Side-chain swaps in a minibinder against Phenylobacterium NlpE

The target was the putative lipoprotein NlpE involved in copper resistance, from Phenylobacterium.

Target sequence: MRGQVLLLGLLLLAGCSKGAEPPTAPPPPRFAPPKPPVPPPAAVVTPEAAAEPMSLTFAGTLLCADCPGIKTELTLTRKAVGWAEGAYRLTETYLERGGSSVTTGDWTTLRGDAVDDDATVYELNPDAPKTARHFLRVGDDKAIRVLDGDMKTLPKGLPDTLNRVR

Starting binder sequence: QERVRIRVGGYDIEILSPSDAKVRRNLDERLPDGRTHAAVRVIEPDAIYRFSFEFDPAGRLVRSSLTVIPL

Here is the predicted structure of the unmutated complex.
Amino acid sequence: MRGQVLLLGLLLLAGCSKGAEPPTAPPPPRFAPPKPPVPPPAAVVTPEAAAEPMSLTFAGTLLCADCPGIKTELTLTRKAVGWAEGAYRLTETYLERGGSSVTTGDWTTLRGDAVDDDATVYELNPDAPKTARHFLRVGDDKAIRVLDGDMKTLPKGLPDTLNRVR
Amino acid sequence: QERVRIRVGGYDIEILSPSDAKVRRNLDERLPDGRTHAAVRVIEPDAIYRFSFEFDPAGRLVRSSLTVIPL
Repeated sequence: MRGQVLLLGLLLLAGCSKGAEPPTAPPPPRFAPPKPPVPPPAAVVTPEAAAEPMSLTFAGTLLCADCPGIKTELTLTRKAVGWAEGAYRLTETYLERGGSSVTTGDWTTLRGDAVDDDATVYELNPDAPKTARHFLRVGDDKAIRVLDGDMKTLPKGLPDTLNRVR
Repeated sequence: QERVRIRVGGYDIEILSPSDAKVRRNLDERLPDGRTHAAVRVIEPDAIYRFSFEFDPAGRLVRSSLTVIPL
């Protein structure tokens, strides 16, 4: 006598192939993402800015076209500690011509002169190009040298140098 | 026209300028918060075109702008 056991194993509600987009795990990358070609930012390691003075003063006698020379004093004052721009004061005395002037304005620092892309150049009056003046930094501010309108040093032997005095 | 190429913050930046314009690149300025500011001026007879770039402490470019200064 065969007993029928009807297994009413019935209704597995696979209750939810709701179309939840499974968050497909991304396939494991075969390679690490390409690293940016960024080495350690070597230019980010700045020496202690406390070594930079708020003000620099240079003095000397520069070339004069119609007089023996121009006694010149230039003070560059930073906007704040470590800033490469600010306000300048320029005092010029025309020797044996009678006269002096005091000029003030803004200065900034440039990278590059006519021959050296790594030169440091101080620029007076950056927003007034017709009156802008340029000075090549020498020896970690030991001196500055006049640059002409083409960002070139003057011919050898001409008085072009202001020495650091403060 | 000339192409003025500038390397700053690990980027190559190219500025197209007239061949008779003067170009002045500022020394890159490190701000106290670790950002870097770079600027280039293209000087024409009638205006200065100042391009400014700001980089985060990781060296990524986060802002660029142009200011025109009439002469």

All structures and binding effects described here were predicted by computation, not measured.

The first step made three swaps in the starting design, the initial reference: R24W, L27T and R41N. Binder Arg24 lay against target Leu110 and Met151, Leu27 paired backbones with target Thr109, and Arg41 hydrogen-bonded to target Pro126. Both arginines formed salt bridges with target Glu123. The variant scored far below the reference and could not be placed reliably. Removing the positive charges around Glu123 was one plausible cause.

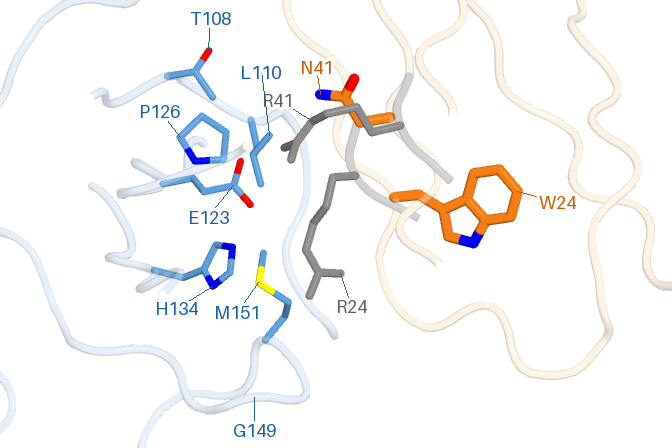
R24W and R41N are overlaid on the earlier pose near target Leu110, Glu123 and Pro126, with old side chains gray, new ones orange and target residues blue. In every panel, a dashed line is a polar contact in that particular model; only those that persist from model to model count as bonds in the text.

Step 2 tried R24S alone, replacing the arginine that touched target Leu110, Met151 and Glu123. It underperformed badly in silico, and no dependable binding mode emerged. Arginine offers a long hydrocarbon stem and a charged tip, and serine was probably too small and neutral to replace either.

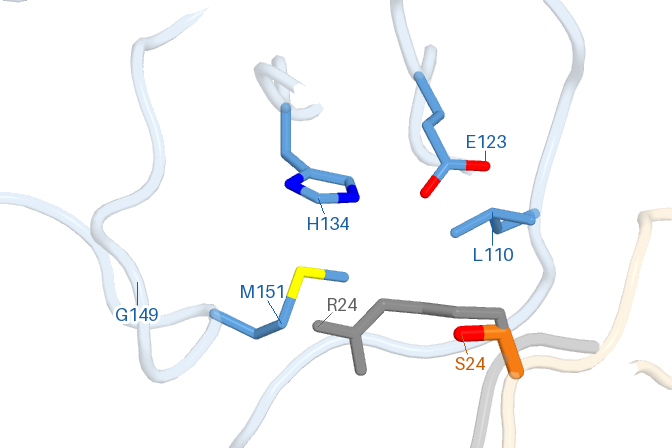
R24S is shown with target Leu110, Glu123 and Met151.

Step 3 combined K22Q and L71K. Binder Lys22 grazed target Gly149, while the terminal Leu71 rested on target Pro129. The pair fell far below the reference, with no trustworthy pose. Lysine may have been a poor partner for the nonpolar proline ring, although neither swap was tested alone.

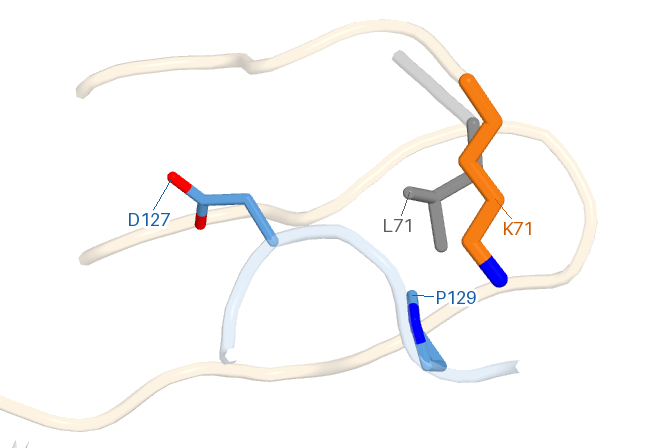
L71K appears beside target Asp127 and Pro129.

In step 4, I69Y changed a residue on the binder's last strand that only brushed target Asp127. The variant scored level with the reference and was not kept. The binder adopted a different pose, in which the tyrosine found no lasting partner, so the larger ring apparently added nothing.

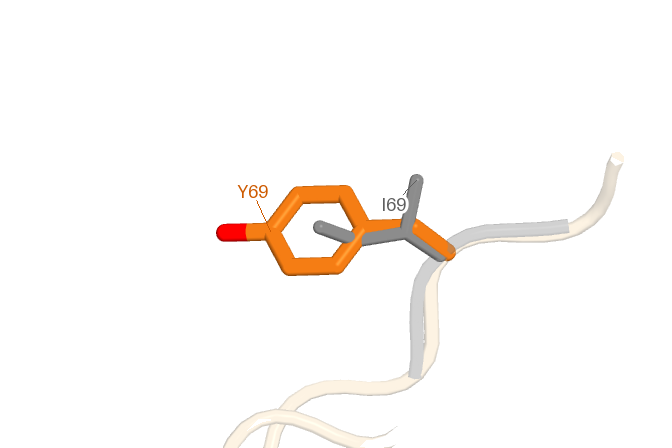
I69Y is shown with the old binder overlaid on the new pose and no target residue close enough to draw.

Step 5 introduced G9E and R30E. The binder's loop residue Gly9 had no stable contact, and Arg30 skimmed target Val44 and Thr46. The result was essentially unchanged, and the reference stayed. Neither glutamate engaged the target, suggesting that both sites were peripheral, though a shift brought binder Arg25 near the similarly charged target Arg111.

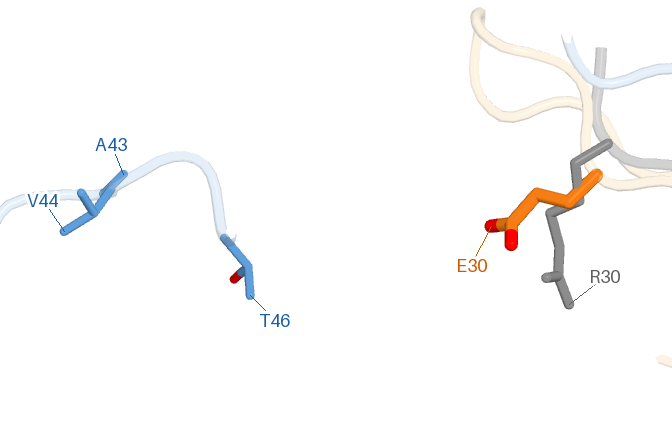
R30E is drawn with target Ala43, Val44 and Thr46.

Step 6 made R25L, L27S and R41S. Binder Arg25 and Leu27 formed backbone hydrogen bonds with target Arg111 and Thr109, respectively, while Arg41 held target Glu123 and Pro126. This design underperformed by a wide margin and had no reliable placement. Backbone bonds can survive a side-chain swap, so losing the packing of Leu27 or the salt bridge of Arg41 seemed the likelier cause.

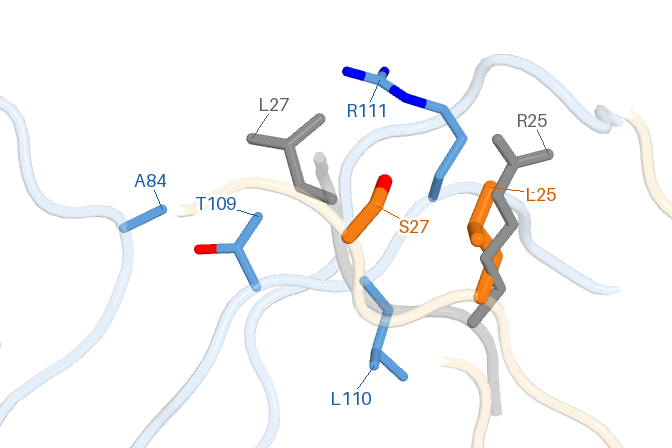
L27S and R25L are overlaid on the earlier pose beside target Thr109, Leu110 and Arg111.

Step 7 paired R24Y with I48F. Binder Arg24 touched target Leu110, Met151 and Glu123, and Ile48 lay against target Asp127 and Pro129. The variant scored far below the reference. Both rings retained the old packing partners, and Tyr24 added target His134, but its position lost the salt bridge, and binder Arg41 stopped packing against target Pro126. Together with R24S, this suggested that position 24 needed charge as well as bulk, though I48F may have contributed.

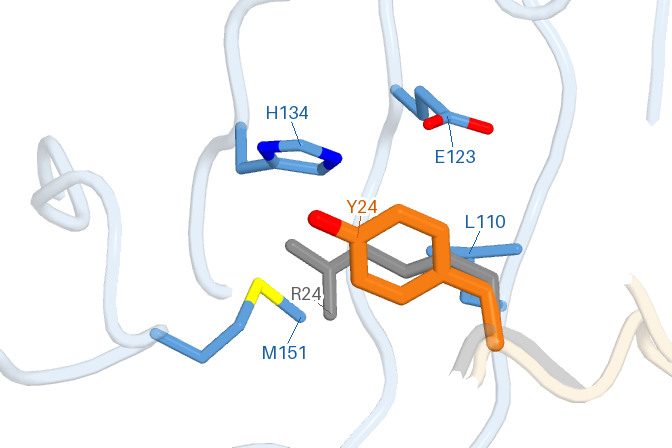
R24Y is shown near target Leu110, Glu123, His134 and Met151, with the old binder overlaid on the new pose.

Step 8 tested N26H in a binder loop, where the asparagine hydrogen-bonded to target Thr108. The swap outperformed the reference in silico and was carried forward. In a shifted pose, histidine kept that bond and also pressed against target Thr108 and Leu110. Its ring probably helped by adding a flat packing surface while still offering polar nitrogens.

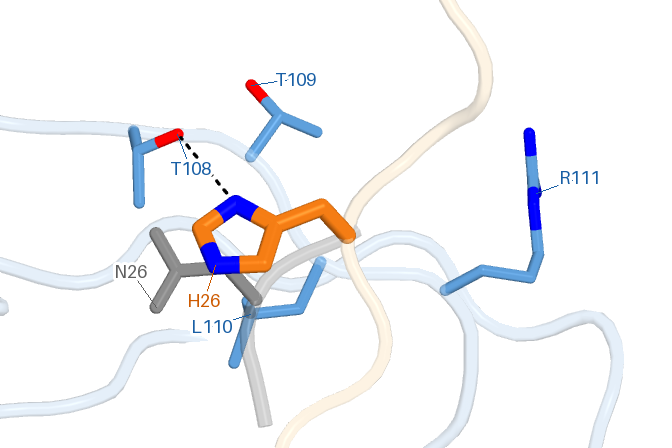
N26H appears alongside target Thr108, Thr109, Leu110 and Arg111.

Step 9 added R41I, P57L and L61V to the new reference. Of the old residues, only binder Arg41 consistently touched the target, at Glu123 and Pro126. The design landed far below the reference, without a credible pose. Isoleucine can supply neither a salt bridge nor a side-chain hydrogen bond, making R41I the leading suspect, although the other swaps could have disturbed the fold.

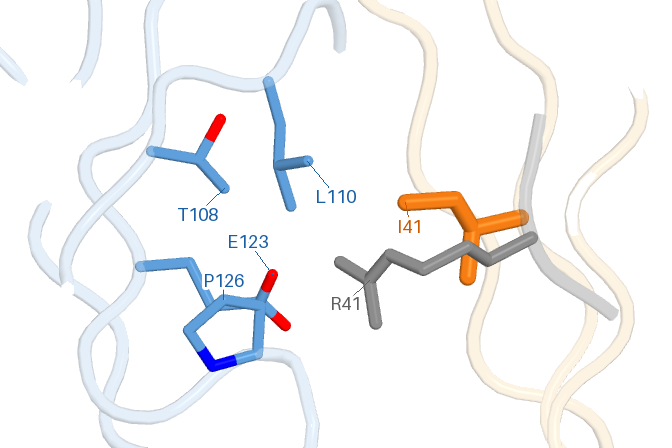
R41I is overlaid on the earlier pose near target Leu110, Glu123 and Pro126.

In step 10, L71F replaced the binder leucine resting on target Pro129. It underperformed the reference. Phenylalanine still met the proline, so the contacts did not explain the drop, though a shifted pose hinted that the ring fitted less comfortably.

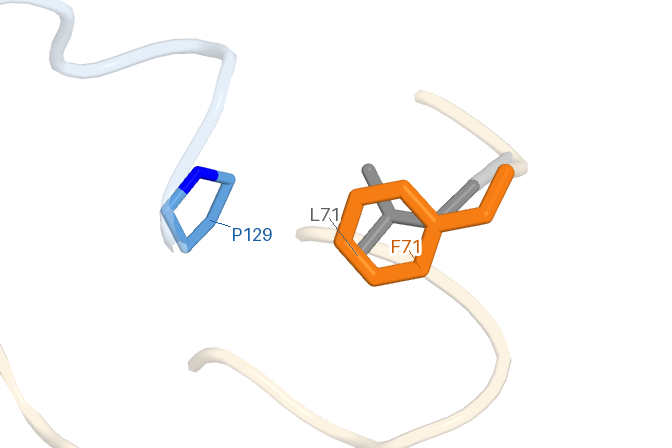
L71F is shown beside target Pro129, with the old binder overlaid on the new pose.

Step 11 tried I69R, at the binder isoleucine that lightly touched target Asp127. It scored about the same as the reference and was set aside. The arginine lay against Asp127 without forming a salt bridge, which may be why the complementary charge brought no gain.

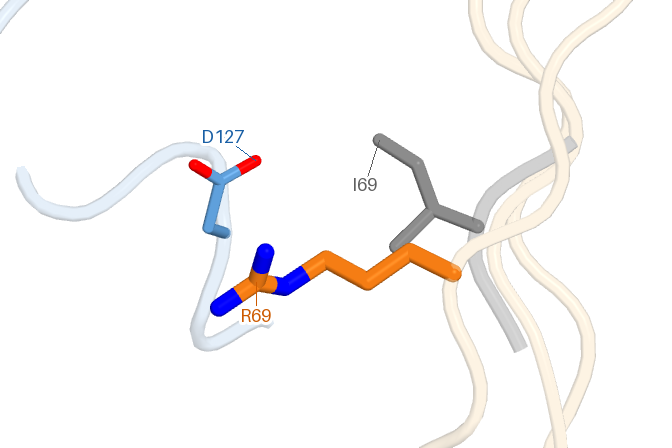
I69R is drawn with target Asp127.

Step 12 combined R25F, E29N and R30I. Binder Arg25 paired backbones with target Arg111; on the fourth strand, Glu29 grazed target Trp83 and Arg30 had no stable partner. The variant scored above the reference and replaced it. Phe25 kept the backbone bond, Asn29 packed against target Trp83 and hydrogen-bonded to the backbone of target Ala84, and Ile30 brushed target Gly82. As the pose shifted, binder His26 and Leu27 reached target Arg111, and binder Leu31 settled on Trp83. A closer fit to this target loop probably helped, as might removing Glu29, which in the starting design lay near the negative target Glu85. No single swap could be credited.

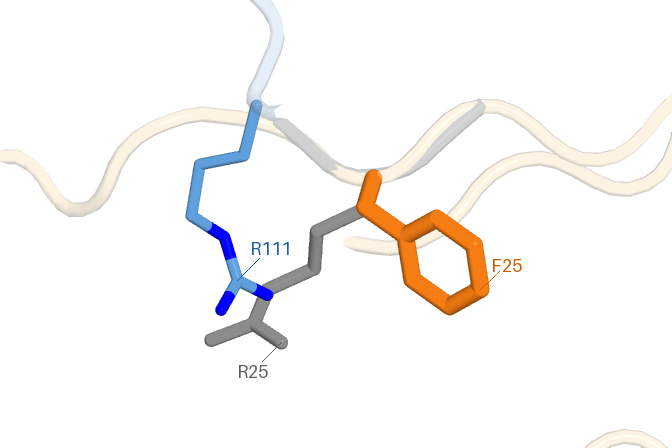
R25F is shown beside target Arg111, with the old binder overlaid on the new pose.

Step 13 made K22R and L31Q. Binder Lys22 skimmed target Gly149, and Leu31 lay on target Trp83. The pair underperformed in silico. Neither new residue held a contact, and the binder lost its recent gains at target Arg111 along with packing between its Pro32 and target Val81. Binder Asp12 and Glu14 gained backbone bonds to target Ala32 and Arg30, while binder Arg7 approached the positive target Lys35. Losing a nonpolar partner for Trp83 plausibly contributed to the decline.

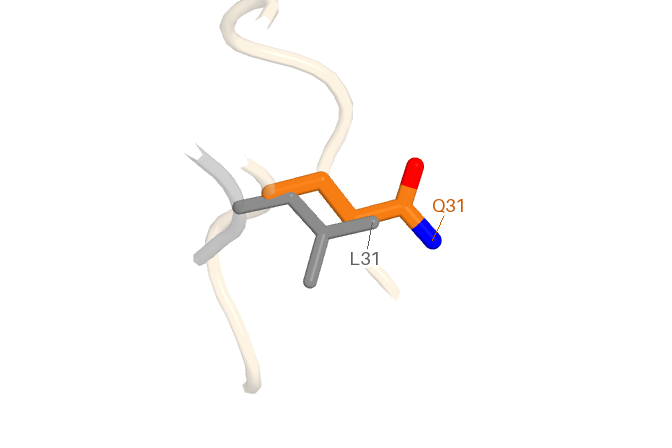
L31Q is shown with the old binder overlaid on the new pose and no target residue within drawing range.

Step 14 joined I15F with the reversion F25R. Binder Ile15 had no persistent target contact, and Phe25 paired backbones with target Arg111. This design outperformed the reference and took its place. Phe15 stayed off the interface and Arg25 kept the backbone bond, while binder His26 and Leu27 lost their contacts with Arg111. The contacts left the gain unexplained; an effect within the binder's own fold was possible.

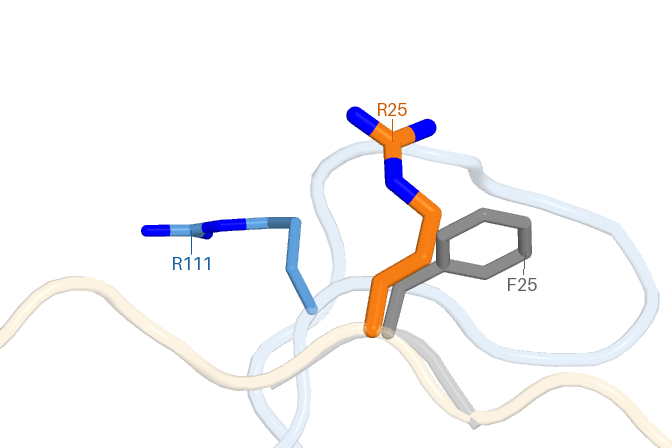
F25R appears near target Arg111, with the old binder overlaid on the new pose.

Step 15 introduced Y49D and I69R. Binder Tyr49 made no regular contact, while Ile69 now packed against target Asp127. The variant scored below the reference. Arg69 retained that packing, Asp49 formed a salt bridge with target Arg2, and binder Ala47 also touched Arg2. However, binder Pro32 and His37 came away from target Val81 and Trp83, respectively, and the new contacts may not have made up for that loss.

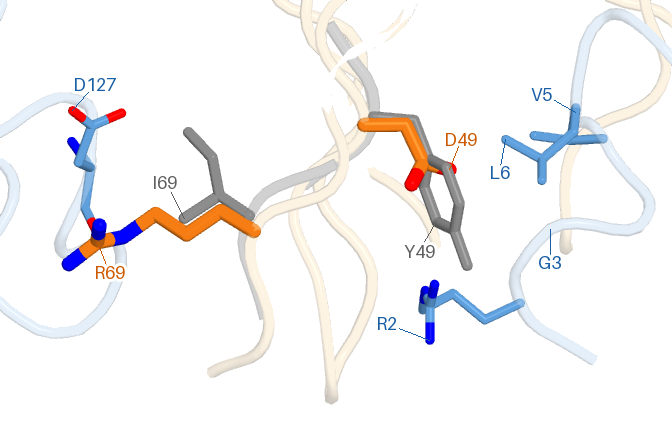
Y49D and I69R are shown with target Arg2, Val5, Leu6 and Asp127, with the old binder overlaid on the new pose.

Step 16 tested P32W, H37M and I48R. Binder Pro32 rested on target Val81, His37 on target Trp83, and Ile48 on target Asp127 and Pro129. The design underperformed heavily and could not be positioned with confidence. Changing the packing against both target loops at once was probably too disruptive, but the individual effects could not be separated.

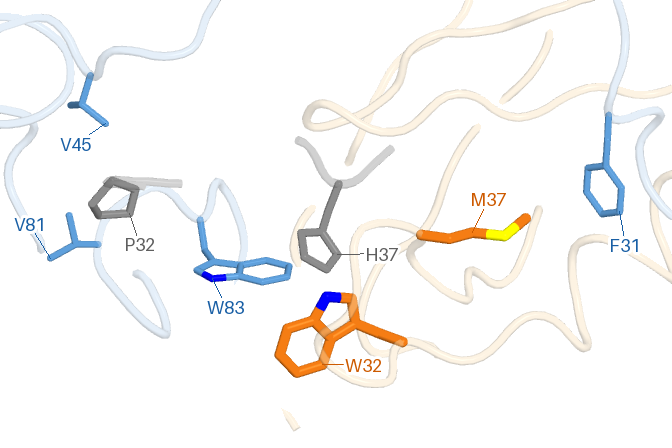
P32W and H37M are overlaid on the earlier pose near target Phe31, Val45, Val81 and Trp83.

In step 17, R25S replaced the binder arginine whose backbone bonded to target Arg111. It roughly matched the reference and was not adopted. Serine kept the bond, as phenylalanine had, consistent with a position that worked through its main chain. Binder Asn29 gained packing and a hydrogen bond with target Glu85, perhaps offsetting the loss of contacts from binder Leu31, Pro32 and His37 to target Trp83 and Val81.

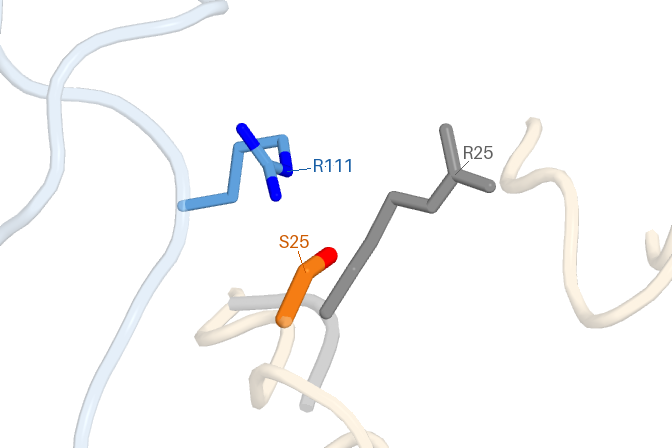
R25S is drawn beside target Arg111.

Step 18 paired I13F with Y49D, at binder strand positions that lacked stable target contacts. The outcome was about even, and the reference stood. Phe13 only grazed target Ala32, Pro33 and Pro34, and Asp49 found no partner, so its earlier salt bridge appeared to depend on the pose. Binder Asn29 again engaged target Glu85 while binder Pro32 left target Val81, changes that may have cancelled out.

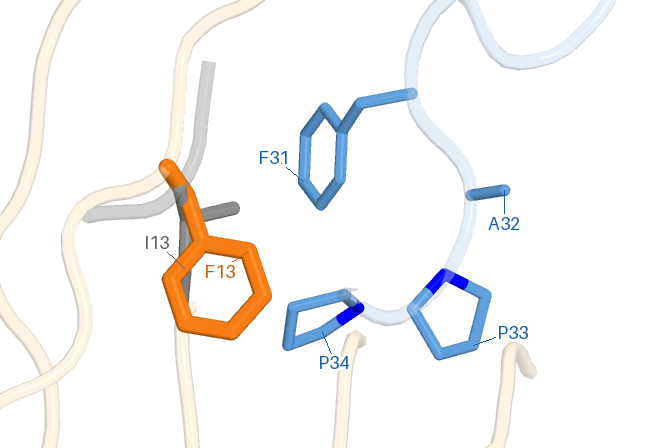
I13F is shown near target Phe31, Ala32, Pro33 and Pro34, with the old binder overlaid on the new pose.

The best design overall came from step 14 and carried I15F, N26H, E29N and R30I. It scored far above the start, and its interface was predicted with confidence.

Final binder sequence: QERVRIRVGGYDIEFLSPSDAKVRRHLDNILPDGRTHAAVRVIEPDAIYRFSFEFDPAGRLVRSSLTVIPL

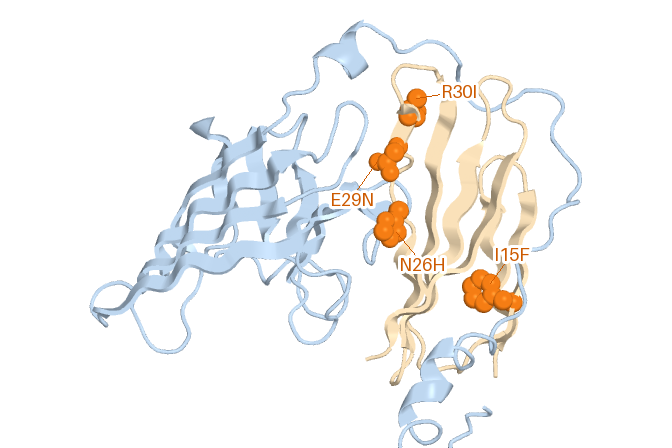
The whole final complex is shown with the target pale blue, the binder pale orange and the side chains that differ from the start as orange spheres.

The predictions favored arginines at binder positions 24 and 41, both paired with target Glu123 and packed against target Leu110 and Pro126, respectively. Every variant lacking either scored far lower, although only position 24 was tested alone. Binder positions 25 and 27 supplied backbone bonds to target Arg111 and Thr109. Position 25 tolerated varied side chains, Leu27 added nonpolar packing, and between them histidine was preferred to asparagine, combining a hydrogen bond with packing at target Thr108 and Leu110.

Around this center, the models favored covering two target loops. The one bearing Val81, Trp83 and Ala84 was met by a neutral hydrogen-bonding residue, binder Asn29, and by the packing surfaces of binder Leu31, Pro32 and His37. The one bearing Asp127 and Pro129 was met by the binder's aliphatic Ile43, Ile48, Ile69 and Leu71. The predictions argued against removing either central arginine or putting phenylalanine at position 71 and, less certainly because the swaps came in groups, against a polar residue at 31 or a positive charge at 48 or 71. New peripheral contacts brought no predicted benefit when they came at the expense of packing on target Val81 and Trp83.